Engineer: The site on this Weeksellaceae transposase mixes oily helical side chains with charged groups and exposed loop backbone. How does a 91-residue minibinder cover the first while satisfying the rest?

The target is: MLDLKNINIGQLIKIKWEEMEIPIERTCNFLSCTEKEIDLMFESENLSTEKLLRWSKLLQYDFFRLYSQHLILYAPQGKADRVDNPSLKKTVLPQFRKHIYTKEIIYFIIELINTGAKTKLEVIHDYKIPKTTLYKWLDKYSDLAKNNIKK

The starting binder, our first baseline, is: SPPWESARNLARAAVEYQVKGFGLQNIYIQAMISIIRRAAASGDEDMFRRAVAAGRAFRDYMRRAVARVENPRERAELERTLDRLLRVLNQ

Analyst: Comparing variants offers clues. All structures and binding effects here are model predictions, and experiments might show otherwise.

Engineer: Does N9K+I27F compromise recognition of the target?

Analyst: Yes, predicted recognition is compromised. In the baseline, binder N9 hydrogen-bonds to target E104, and binder I27 nestles among target I105, F108, I109 and Y127. The variant cannot be placed reliably. Phenylalanine may crowd that hydrophobic patch, but either edit could be responsible.

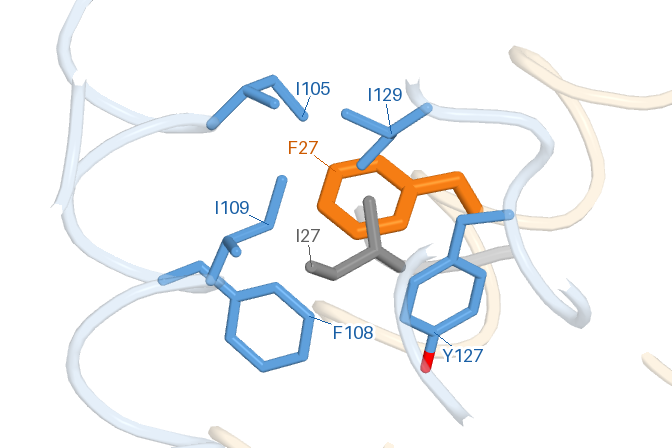
I27F, with the old side chain gray, the new one orange, and target residues including I105, F108 and Y127 blue. Only one of the repeated predictions is pictured each time, with dashes for its possible hydrogen bonds; the text goes by what most predictions agree on, which may be fewer bonds.

Engineer: Is E16W+Y17W deleterious to binding?

Analyst: No, it is predicted to be about neutral, so the baseline stays. The binder shifts, and its position 16 trades a salt bridge with target R65 for contact with target L71. Binder W17 still lies against target H99 and I100, adding a hydrogen bond to the H99 backbone. Gains and losses may cancel.

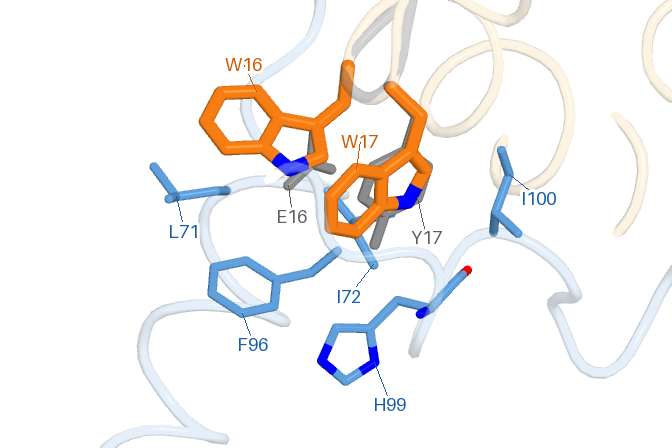
E16W+Y17W near target L71, H99 and I100, with the old binder laid onto the new pose.

Engineer: Which direction does affinity move with I27W+Y28N?

Analyst: Downward, in the prediction, with no dependable pose. Binder Y28 normally hydrogen-bonds to the backbone of target I100 and leans on target I105. Asparagine is probably too short to do both, while tryptophan may overfill the neighbouring patch.

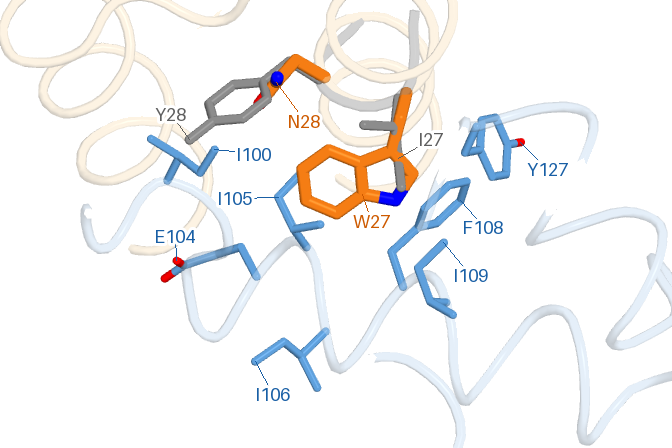
I27W+Y28N laid onto the earlier pose, beside target I100, I105, F108 and Y127.

Engineer: After L24D+N26L, how well does this binder bind?

Analyst: Far better than before, by prediction, and this becomes the baseline. On the binder's second helix, L24 rests against target I100 and Y101; aspartate keeps the I100 contact and forms a salt bridge with target K98. Binder N26 only grazes target D126 and Y127, whereas leucine settles against Y127. Both charge pairing and covering an aromatic ring plausibly help, though this trial cannot separate them.

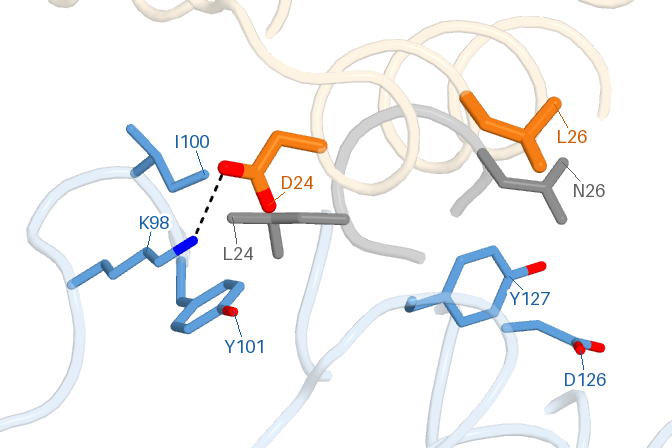
L24D+N26L with target K98, I100, Y101, D126 and Y127.

Engineer: What does K20R+Y28E do to affinity?

Analyst: It sharply reduces predicted affinity and leaves the pose uncertain. Binder K20, in a loop, merely brushes target Q77, so I suspect the loss of binder Y28. Glutamate cannot reproduce its ring contacts with target I100 and I105, or donate a hydrogen bond to the backbone.

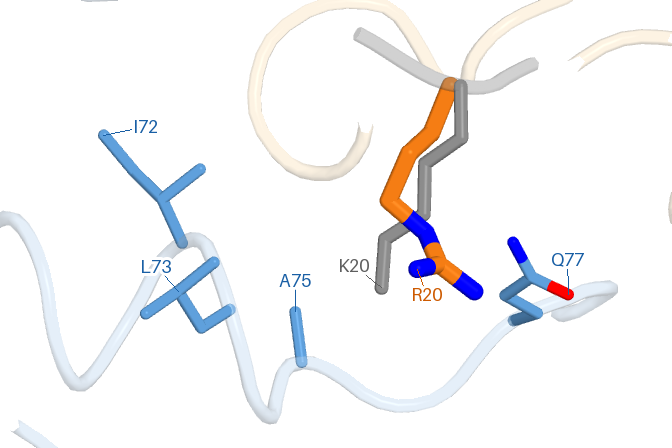
K20R laid onto the earlier pose, near target I72, L73, A75 and Q77.

Engineer: Does N9Q+Q30R compromise recognition?

Analyst: Yes, modelled recognition suffers badly. Binder Q9 loses the hydrogen bond to target E104. Binder R30 preserves glutamine's contact with target F108 and hydrogen bond to target Y127, but brings positive charge near target K118. Repulsion and the lost bond could both contribute.

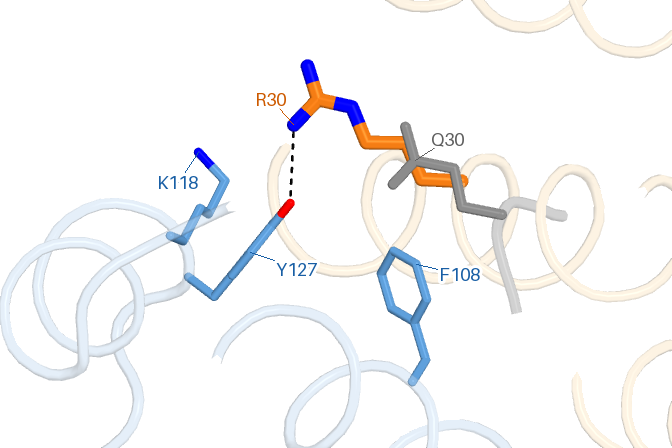
Q30R with target F108, K118 and Y127.

Engineer: Is S6R+S34Y deleterious?

Analyst: Yes, it is computed to be deleterious. Binder S6 hardly reaches target E104, while arginine forms a salt bridge with target E111. Binder Y34 keeps serine's contact with target F108 and also reaches E111. These added contacts don't explain the decline.

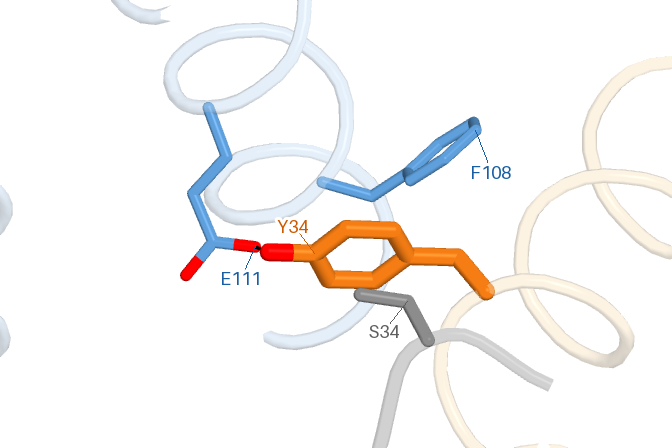
S34Y with target F108 and E111.

Engineer: Which way does affinity move with E16D+I27F?

Analyst: Steeply downward, in the model, and no trustworthy pose emerges. The shorter aspartate may struggle to reach target R65, the salt-bridge partner of binder E16. Once more, an aromatic replacement for binder I27 accompanies a loss, suggesting limited room around target I105 and I109.

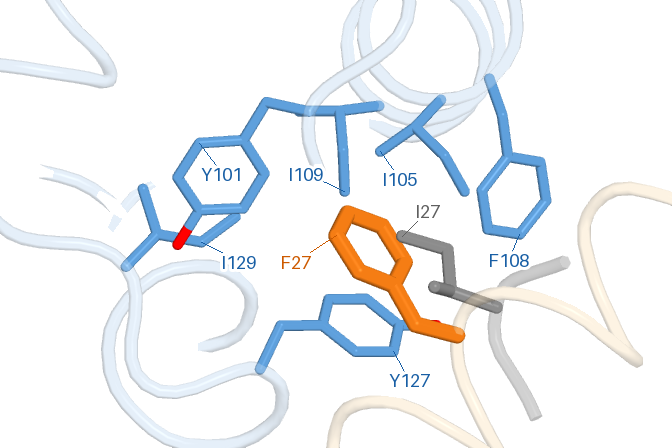
I27F among target Y101, I105, F108, I109 and Y127.

Engineer: After L10F+A31L, how well does it bind?

Analyst: Much less well is the expectation. Binder L10 sits against target I105, and binder A31 against target F108. Both edits add bulk where the helices already meet, which may force them apart, though the variant's placement is too uncertain to tell.

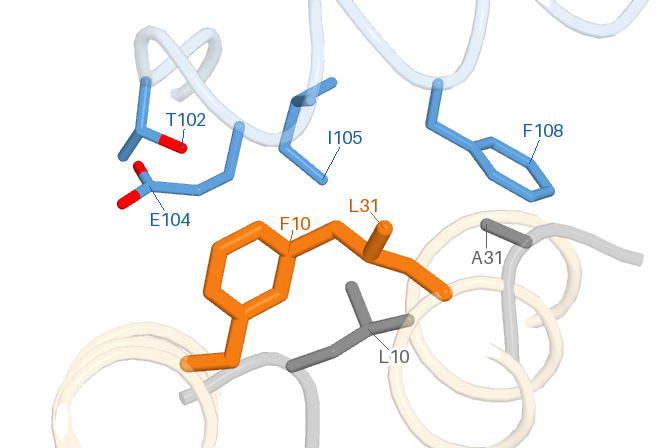
L10F+A31L with target T102, E104, I105 and F108.

Engineer: What does K20E+A31R do to affinity?

Analyst: It greatly reduces computed affinity. Binder E20 gives up lysine's faint touch on target Q77. Binder R31 reaches beyond target F108 to I105 and E104, forming a salt bridge with the latter. The pose shifts, and despite new contacts with target Y101 and Y127, binder N9 loses its hydrogen bond to E104. Accommodating arginine may cost more than it returns.

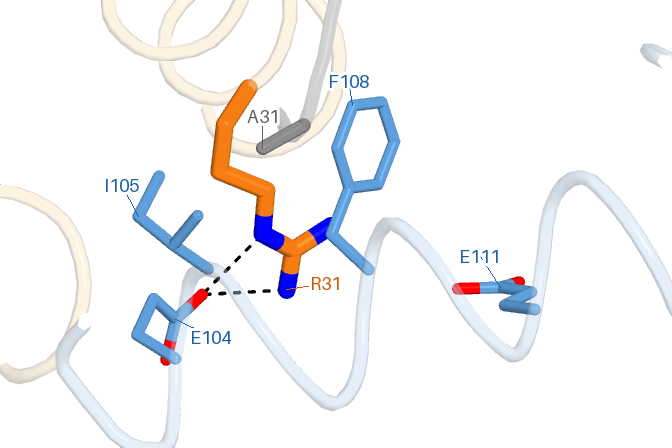
A31R with target E104, I105, F108 and E111.

Engineer: Does E16Y+I35N compromise recognition?

Analyst: Yes, according to the prediction. Binder Y16 forfeits the salt bridge to target R65 and only skims target I72, while binder position 35 loses its marginal contact with target E104. The binder shifts, bringing its N9 and L10 against E104, apparently without making up the loss.

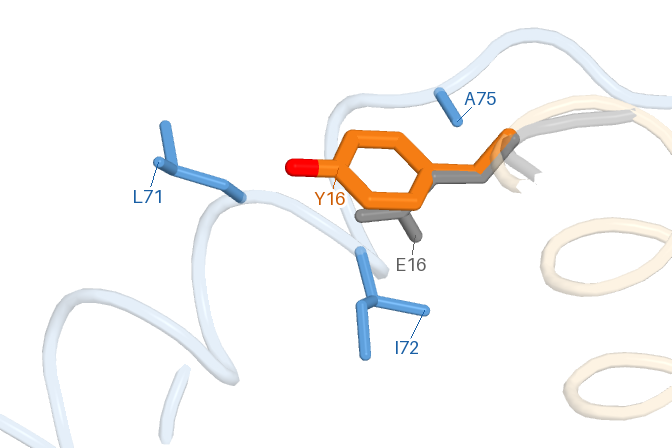
E16Y near target L71, I72 and A75, with the old binder laid onto the new pose.

Engineer: Is K20E+I27L deleterious?

Analyst: No, it is modelled as roughly neutral, and the baseline stands. Binder L27 meets the same hydrophobic patch as isoleucine, binder E20 finds no lasting partner, and a shift brings binder E16 snugly against target R65. Since K20E is tolerated here, A31R is the likelier culprit in the earlier pairing.

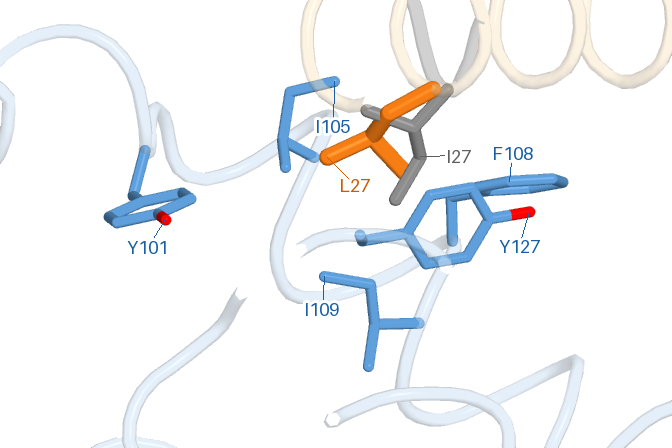
I27L among target I105, F108, I109 and Y127, with the old binder laid onto the new pose.

Engineer: Which direction does affinity move with I27L+Q30E?

Analyst: Upward, by prediction, and both edits enter the baseline. Binder L27 retains the patch contacts, and binder E30, like glutamine, touches target F108 and hydrogen-bonds to target Y127. Its negative charge may suit nearby target K118, although no salt bridge appears. That reading fits both the loss with arginine here and the neutral trial containing I27L.

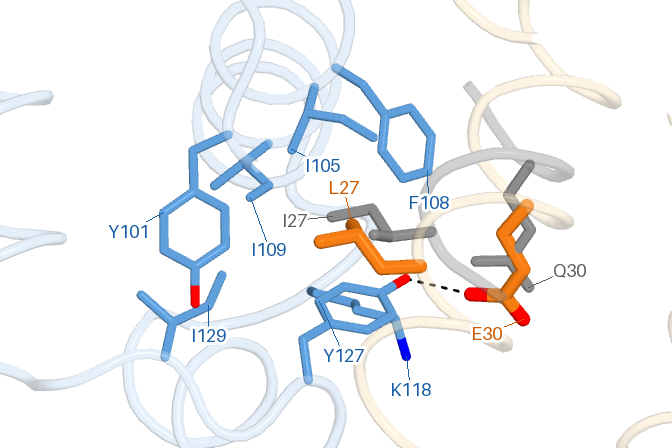
I27L+Q30E with target I105, F108, I109, K118 and Y127.

Engineer: After Q18P+F22Y, how well does it bind?

Analyst: Probably less well, the model suggests. Binder Q18 lies against target L73, whereas proline makes only glancing contact with target Q69, I72 and L73 and may constrain the binder's loop. Binder F22 has no stable partner, and tyrosine scarcely reaches target D126, offering little in exchange.

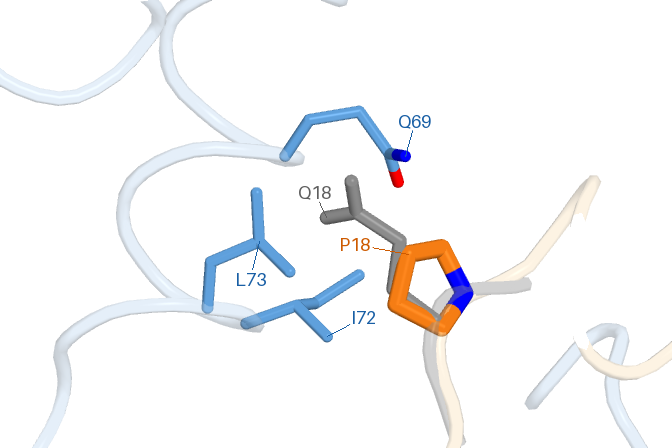
Q18P near target Q69, I72 and L73, with the old binder laid onto the new pose.

Engineer: What does G23A+F48R do to affinity?

Analyst: It raises predicted affinity, giving a new baseline. Binder G23 only brushes the target, but alanine's methyl rests on target Y127 and K128 and may also steady the binder's second helix. Elsewhere, binder E16 gains a backbone hydrogen bond with target Q69, and binder Y17 meets target R65. Position 48, on the binder's third helix, makes no sustained target contact either way, though an indirect contribution is possible.

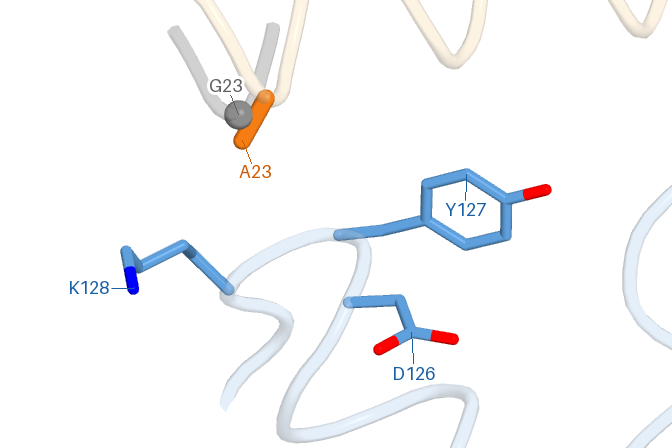
G23A with target D126, Y127 and K128.

Engineer: Which design ranks highest overall?

Analyst: The one carrying G23A+L24D+N26L+I27L+Q30E+F48R. It is predicted to bind far better than the start, with a confidently modelled interface.

Its sequence is: SPPWESARNLARAAVEYQVKGFADQLLYIEAMISIIRRAAASGDEDMRRRAVAAGRAFRDYMRRAVARVENPRERAELERTLDRLLRVLNQ

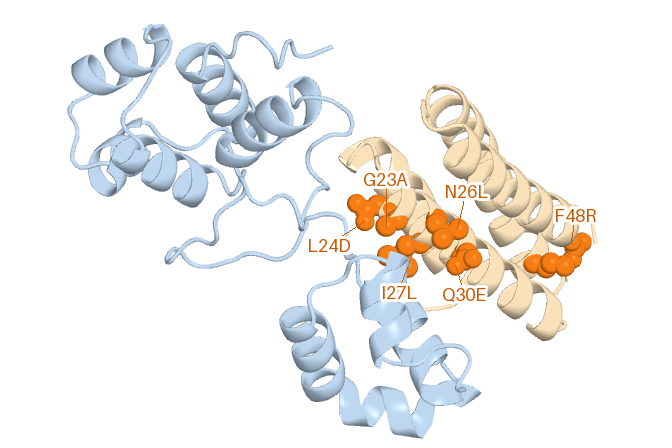
The final complex, target pale blue and binder pale orange, with side chains that differ from the start as orange spheres.

Engineer: So what does this target want from a binder?

Analyst: The predictions favor modest aliphatic side chains on the binder's second helix: leucine or isoleucine at 27 for target I105, F108, I109 and Y127, alanine at 31 against F108, and alanine at 23 and leucine at 26 against Y127. Binder L10 and Y28 cover target I105, with Y28 also bonding to the target's loop backbone beside an aromatic at binder position 17.

Around that core, they favor acids near target bases: binder E16 with R65, D24 with K98 and, more tentatively, E30 near K118. Binder N9 and Q18 are worth keeping for target E104 and L73. Because the edits come in pairs, individual roles remain inferences, but the predictions argue against aromatics at binder position 27, bulk at 31, positive charge at 30, and trading Y28 for a smaller polar residue.